Engineer: The target is a BON domain-containing protein from Bacteroidota.

Target sequence: MLASLLLMSALALTGCGPKDADIEKNVATAISAYPGVSVAVKDGVATISGQVPDESTRASVEAAAKGVKGVKSVSNNLTVPPPPPPPPPVTINPDETLQSSANQVLAGFDNAKGVKATVKDGVVTLTGTIKRADLPGLMQKLNEIKPKKVENKLVIK

Starting binder: SPRRRPLSPRQRRMIRRFRRQVERFLRRIRRRSPSPEARRRIREIRRRAERQVRIIENTDLNEEQMEILMEDFLEREMEEDRRRRRRQQ

Computed backbone of the complex, before any changes:
């Protein structure tokens, strides 16, 4: 009677090969640095499951598992979420930049409050009134912002 | 693309006169003090004068406004020369 009980206990240990359980422990240790990843080993085949942030990480986890003694092959079932969409292209309107620069020039002249600048196709058009003494300085500052041309509709007061 | 707008014959004569006035002024500076410092000043004034011409050519100015810019340039350069001469005396 005692010999039969020992044989039944020995048969209970044959359901999962000890090599697979040891290999699985070692693979789990080797991949422990990677969160969200799990492994199961059967017949020397390591099946890796979970989600990783990118393809480089997916490849690194597979390589780590392959380096473990007793692993015959790796079944890589890891998923990578899709990359974020690219940002929309930034559009710069050169007339808008030139308009802002022309407005800044006018704001720097206290005596240019009666002057307005509009911009189209790189051409700055000036309207309004200006004192004789202020004309040379204004023309210098406007040409420094490099318009294609300055159209002058100013009246000297 | 830097396209010079068409200038009238009178406007072209005004620019030639302005250039002659600048060169006459520069000759006076050179005669008074022929030195490396004077040559540097002459080059700087000439460079500023050509910038003034480019502003006139790039801006749609009538003849009155062209005269205002040219006269202002010469007055400013002549005043700076007078200040330098006072410091040297």
């Amino acid at each position: 009677m005692l010999a039969s009980l020992l044989l039944m206990s020995a048969l209970a240990l044959t359901g999962c090969g000890p090599k697979d359980a040891d290999i699985e422990k070692n693979v789990a240790t080797a991949i422990s640095a990677y969160p969200g990843v799990s492994v199961a080993v059967k017949d020397g085949v390591a099946t890796i499951s979970g989600q990783v942030p990118d393809e480089s990480t997916r490849a690194s986890v597979e390589a780590a598992a392959k380096g473990v003694k007793g692993v015959k092959s790796v079944s890589n079932n890891l998923t990578v979420p899709p990359p974020p969409p690219p940002p929309p292209p930034v559009t710069i309107n050169p007339d808008e930049t030139l308009q802002s620069s022309a407005n800044q020039v006018l704001a720097g002249f206290d005596n240019a409050k009666g002057v307005k600048a509009t911009v189209k196709d790189g051409v700055v058009t000036l309207t309004g009134t200006i004192k004789r003494a202020d004309l040379p300085g204004l023309m210098q500052k406007l040409n420094e912002i490099k318009p294609k041309k300055v159209e002058n509709k100013l009246v000297i007061k | 693309s830097p396209r010079r707008r068409p200038l009238s014959p009178r406007q072209r004569r005004m620019i030639r006169r302005f250039r002659r006035q600048v060169e006459r002024f520069l000759r006076r500076i050179r005669r008074r003090s022929p030195s490396p410092e004077a040559r540097r000043r002459i080059r700087e004034i000439r460079r500023r004068a050509e910038r003034q011409v480019r502003i006139i050519e790039n801006t749609d100015l009538n003849e009155e406004q062209m005269e205002i810019l040219m006269e202002d340039f010469l007055e400013r350069e002549m005043e700076e020369d007078r200040r330098r001469r006072r410091r040297q005396q």

Analyst: All structures and binding effects here are predicted by computation, not measured in a laboratory.

Engineer: What do the binder mutations N58Y, E64R and D72E do in the first round?

Analyst: Predicted binding is greatly reduced, so the starting design stays. Binder Asn58, in helix 2, originally hydrogen-bonds to target Asn143 and Val150. In binder helix 3, Asp72 rests against target Pro136, while Glu64 has no steady partner. The variant cannot be placed reliably, leaving the cause unclear.

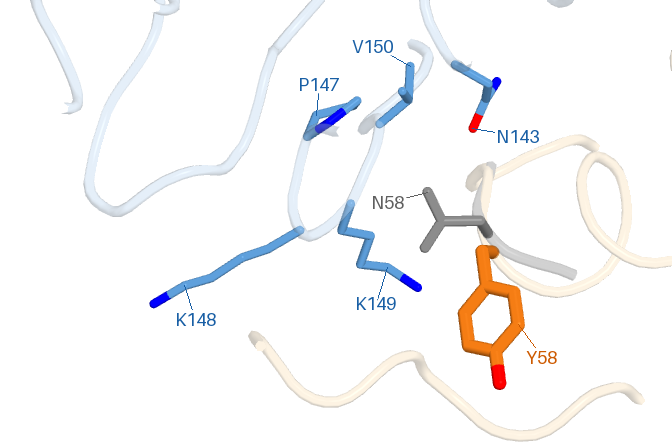
N58Y overlaid on the earlier pose near target Asn143 and Val150, with the old side chain gray, the new orange and target residues blue. In every panel, a dashed line is a polar contact in that particular model; the text goes by what most predictions agree on, which may be fewer bonds.

Engineer: What about R3V, Q65E and M78R?

Analyst: This ranks far better and becomes the best design so far. In helix 3, binder Glu65 keeps glutamine's contact with target Leu135 and hydrogen bond to Asn152, but leaves Ile156. Binder Val3 grazes target Lys149, and position 78 stays unengaged. Binder Glu64 gains a salt bridge to target Arg132, which may explain the gain, though no single mutation can be credited.

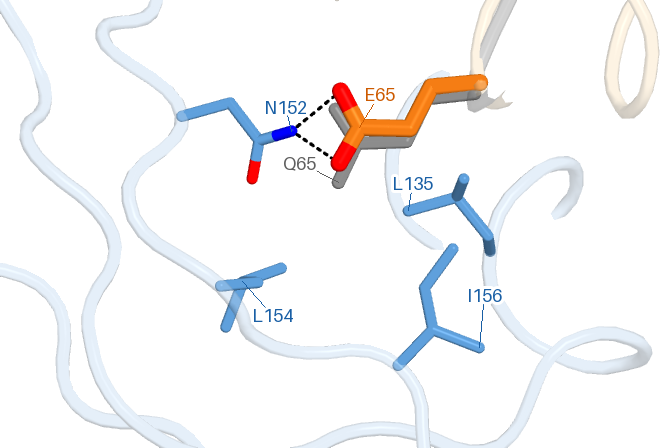
Q65E beside target Leu135, Asn152, Leu154 and Ile156.

Engineer: On that design, how do P2R, R17E and R27Q fare?

Analyst: Predicted binding is essentially unchanged, and they are not kept. These positions, in the binder's opening loop and helix 1, have no lasting target contact before or after. Binder Glu71 loses its salt bridge to target Arg132, apparently at little cost.

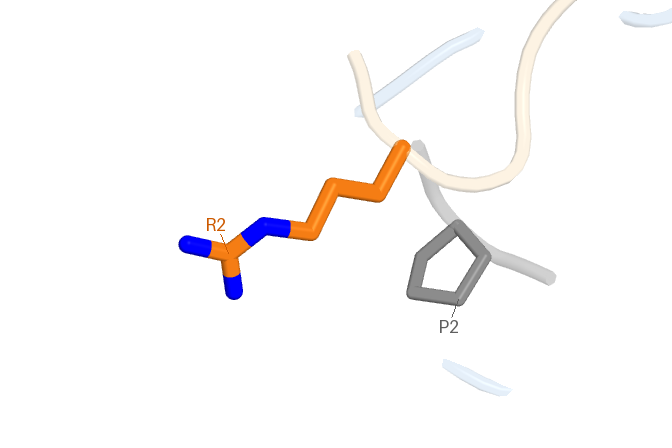
P2R, with the old binder overlaid on the new pose and no target residue nearby.

Engineer: And N58L, L69V and E71D?

Analyst: The variant is expected to be a much weaker binder and is dropped. Binder Leu58 keeps the backbone bond to target Val150, but its nonpolar side chain cannot hydrogen-bond to Asn143. In binder helix 3, Val69 loses target Met139 and Asp71 loses target Arg132, plausibly because both side chains are shorter.

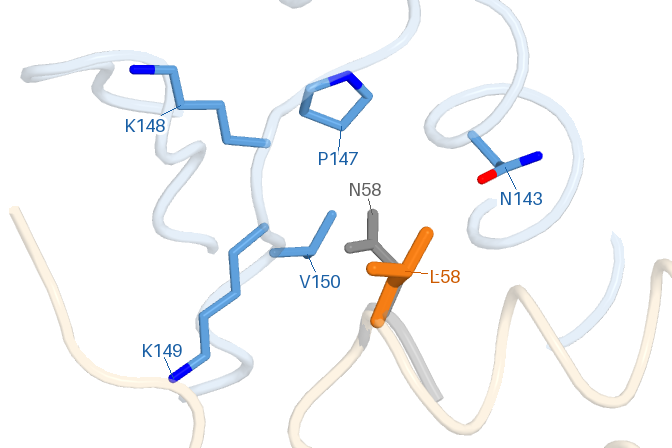
N58L near target Asn143 and Val150.

Engineer: What happens with I55L, L61V and E65D?

Analyst: They rank far worse and are discarded. Beforehand, binder Ile55 in helix 2 lies against target Met139, Gln140 and Asn143, while binder Leu61 and Glu65 both meet target Asn152. No dependable pose emerges afterward. Each mutation preserves chemical character, so shape and reach may matter here.

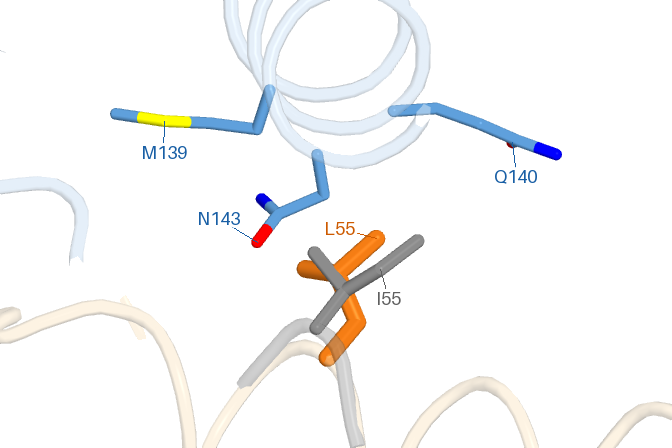
I55L beside target Met139, Gln140 and Asn143.

Engineer: How does the round with L26A, N58Y and E65Q go?

Analyst: By the model, this variant is much less likely to bind, so it is set aside. Binder Tyr58 loses asparagine's bonds to target Asn143 and Val150. Binder Gln65 keeps glutamate's partners and adds a bond to the backbone of target Leu154, while position 26 remains unengaged. Elsewhere, binder Val3 gains a backbone bond to target Lys148, but contacts with target Met139 and Arg132 disappear. The losses seem to outweigh the gains.

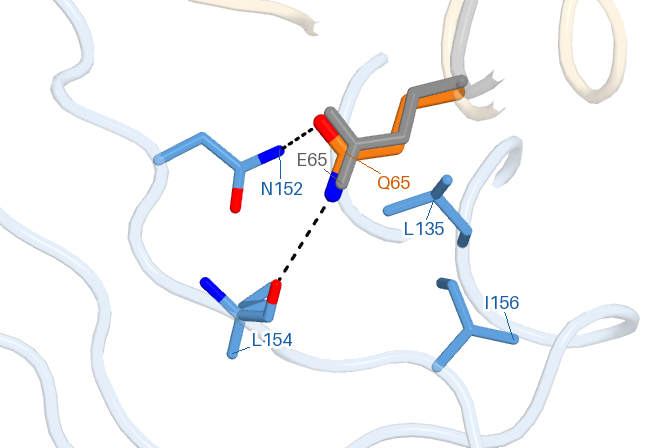
E65Q near target Leu135, Asn152 and Leu154.

Engineer: What of S8T, E50Q and E80A?

Analyst: They rank about the same and are not carried forward. None of these binder positions holds the target in either form. Binder Glu71 again lets go of target Arg132, suggesting that this bridge is dispensable.

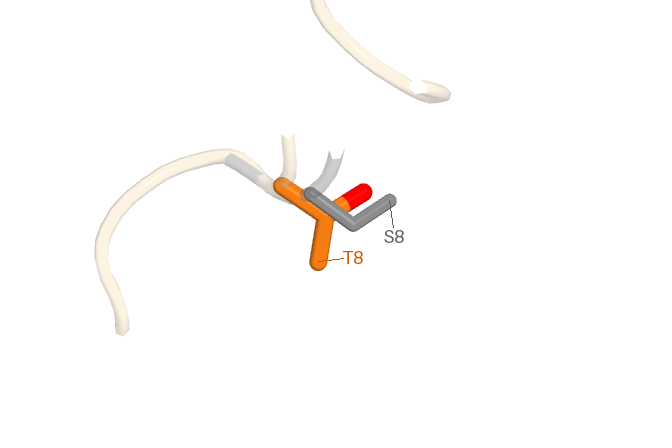
S8T, with no target residue close enough to draw.

Engineer: And I55L, E64M and D72S?

Analyst: These are predicted to diminish binding sharply and are dropped. Uncharged methionine cannot replace binder Glu64's salt bridge to target Arg132, and the other mutations alter residues resting on the target helix around Pro136 and Met139. The new pose is too uncertain to show which contacts survive.

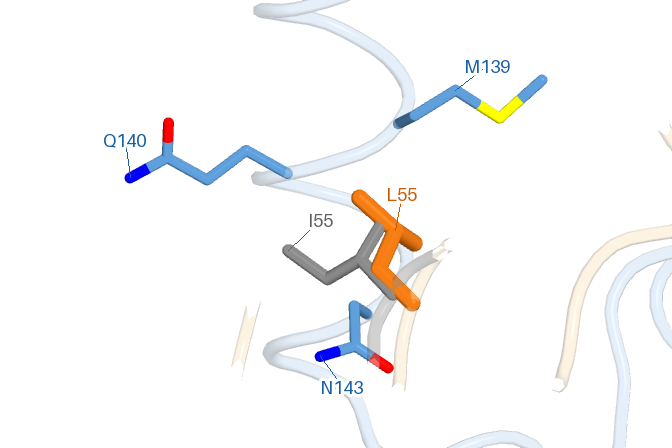
I55L with target Met139, Gln140 and Asn143.

Engineer: What comes of V3E, N58L and E64D?

Analyst: Predicted binding is much reduced, so the best design so far stands. Binder Glu3, like valine, only brushes the target. Binder Leu58 again gives up target Asn143, and binder Asp64 loses target Arg132. Aspartate keeps the charge but is one carbon shorter, so that bridge probably needs glutamate's reach.

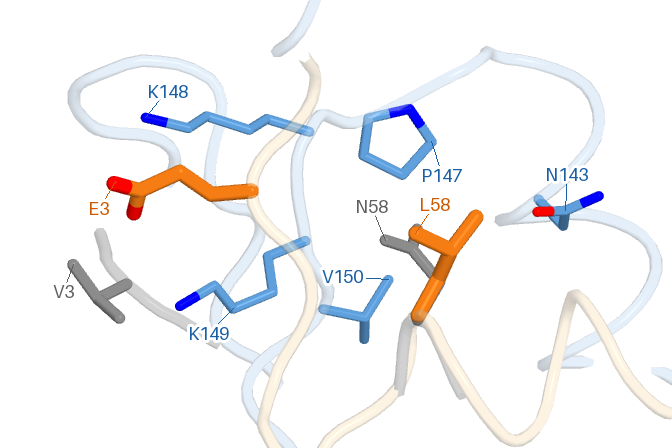
N58L and V3E near target Asn143, Lys148, Lys149 and Val150.

Engineer: How about N58R, T59F and E65I?

Analyst: The variant ranks far worse and is not kept. Binder Thr59, in the loop after helix 2, normally touches target Met139 and Val150 and hydrogen-bonds to Asn143. Phenylalanine is bulkier and lacks the hydroxyl, while isoleucine cannot supply binder Glu65's side-chain bonding. Arginine also replaces another partner of target Asn143. With no reliable pose, these remain possible causes.

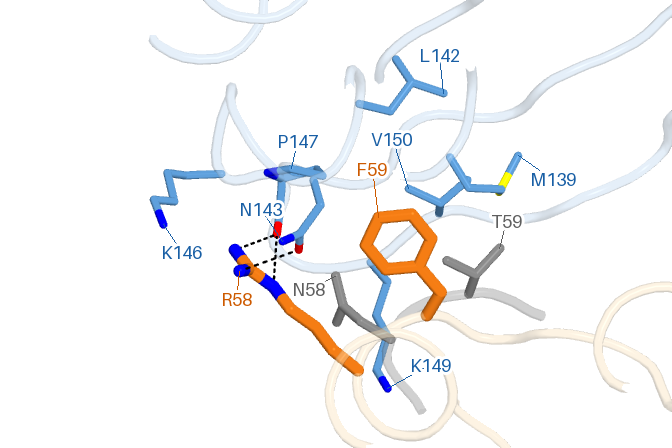
T59F and N58R near target Met139, Asn143 and Val150.

Engineer: What do N58Y, D60Q and I68Y do?

Analyst: They make binding far less likely, by the model, and are discarded. Binder Asp60 ordinarily pairs backbones with target Val150, and binder Ile68 nestles against target Arg132, Leu135 and Pro136. Tyrosine might crowd that helical patch, but the variant's placement is too doubtful to tell.

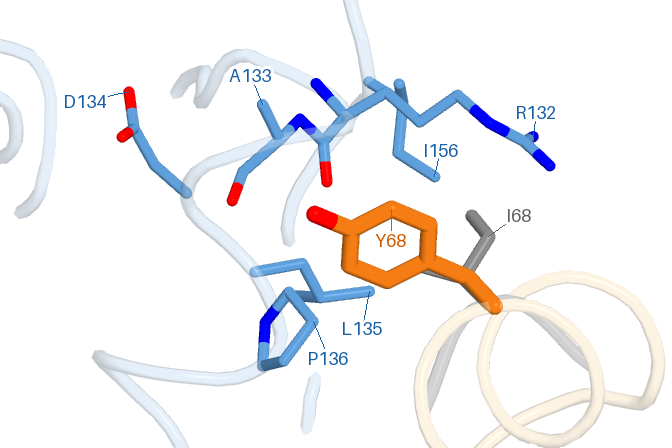
I68Y overlaid on the earlier pose beside target Arg132, Leu135 and Pro136.

Engineer: And R51E, E65Q and I68V?

Analyst: A much weaker binder is expected, so none is kept. Binder Val68 retains isoleucine's partners, Gln65 retains glutamate's and adds target Ile156, and position 51 stays unengaged. Binder Thr59 does lose target Met139, but the contacts do not readily explain so large a drop.

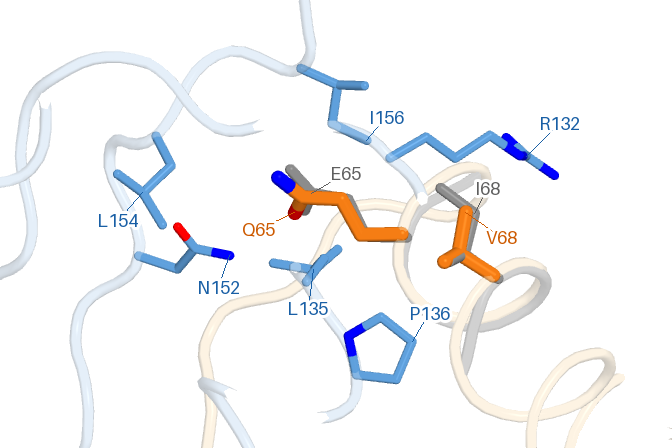
E65Q and I68V near target Arg132, Leu135, Pro136 and Asn152.

Engineer: What follows from V3I, L61V and E65L?

Analyst: Predicted binding is heavily reduced, and these are dropped too. Binder Val3 only skims the target beforehand, whereas Leu61 and Glu65 engage target Asn152. A leucine side chain cannot accept a hydrogen bond as glutamate does, which may contribute, although no trustworthy pose confirms it.

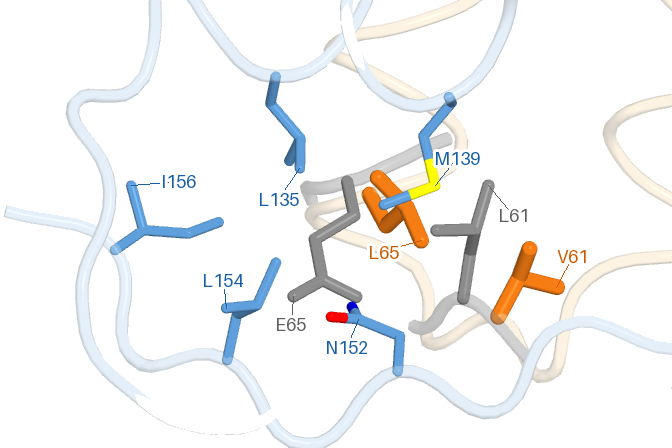
E65L and L61V near target Leu135, Met139 and Asn152.

Engineer: How do P2R, R54E and N58Y fare?

Analyst: Predicted binding is improved, making this the best design so far. Binder positions 2 and 54, previously unengaged, now both hydrogen-bond to target Asn143. Binder Arg2 also bonds to the backbone of target Pro147 and lies along Lys146 and Lys148. Binder Glu54, in helix 2, forms a salt bridge with target Lys146, perhaps offsetting arginine's like charge nearby. Binder Tyr58 keeps only the backbone bond to target Val150, and binder Val3 gains one to target Lys148.

Earlier variants carrying P2R or N58Y bring no gain, so context seems important: the new partners of target Asn143 may compensate for removing binder Asn58.

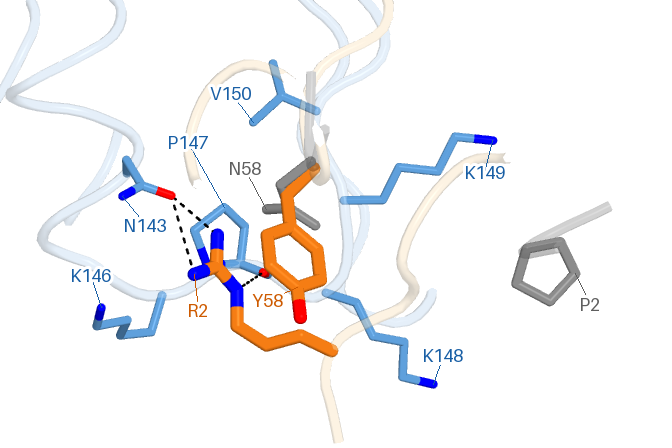
N58Y and P2R near target Asn143, Lys146, Pro147, Lys148 and Val150.

Engineer: From there, what about R2P, Q52M and E54Q?

Analyst: That ranks far worse and is set aside. Binder Pro2 merely grazes the target loop, and neutral Gln54 loses both target Asn143 and Lys146. Binder position 52 hardly meets target Gln140 either way. This supports a role for the binder's Arg2 and Glu54 without separating them.

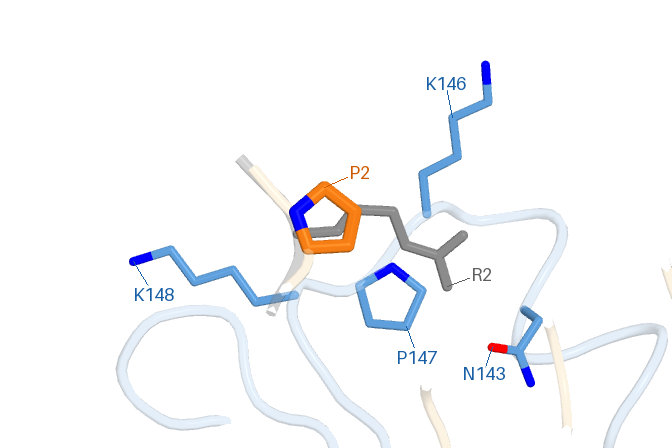
R2P near target Asn143, Lys146, Pro147 and Lys148.

Engineer: And V3D, D60E and I68Q?

Analyst: They are predicted to diminish binding greatly and are not kept. Beforehand, binder Val3 lies against target Lys148, binder Asp60 bridges to target Lys149 near negative Glu151, and binder Ile68 covers target Leu135 and Pro136. Polar replacements could spoil the packing, and a longer acid could upset the charge balance, but the pose is unresolved.

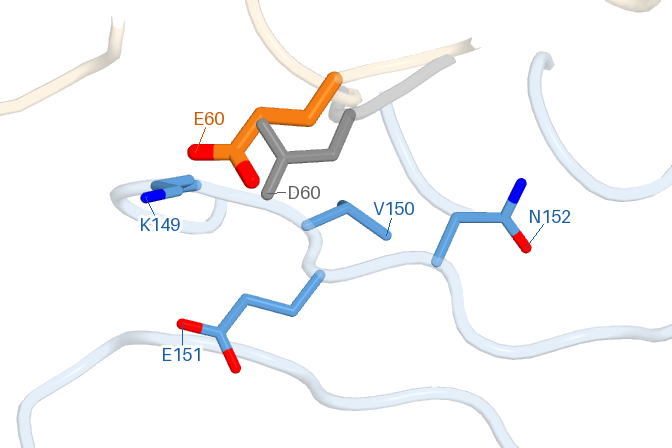
D60E overlaid on the earlier pose beside target Lys149, Val150 and Glu151.

Engineer: Which design is best overall?

Analyst: The one carrying R3V, Q65E and M78R, plus P2R, R54E and N58Y. It ranks far better than the start, with a confidently predicted interface.

Final binder: SRVRRPLSPRQRRMIRRFRRQVERFLRRIRRRSPSPEARRRIREIRRRAERQVEIIEYTDLNEEEMEILMEDFLEREREEDRRRRRRQQ

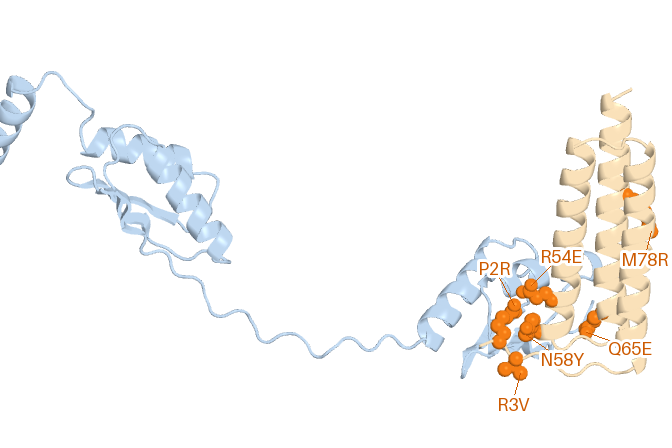
The final complex, with the target pale blue, the binder pale orange and side chains that differ from the start as orange spheres.

Engineer: What does this target want from a binder?

Analyst: The predictions favor aliphatic side chains, binder Ile55, Ile68 and Leu69, against the target helix around Leu135, Pro136 and Met139. Along the target strand, they favor backbone bonds from binder positions 58 and 60 to Val150, with compact threonine between them. Glutamates at binder positions 54, 64 and 65 suit target Lys146, Arg132 and Asn152 respectively, while binder Arg2 and Val3 hold the target loop around Lys148.

They disfavor shortening or neutralizing those glutamates, reshaping the aliphatic residues, or replacing binder Asn58 without giving target Asn143 new polar partners. Because the mutations come in groups, each single-position preference remains an inference.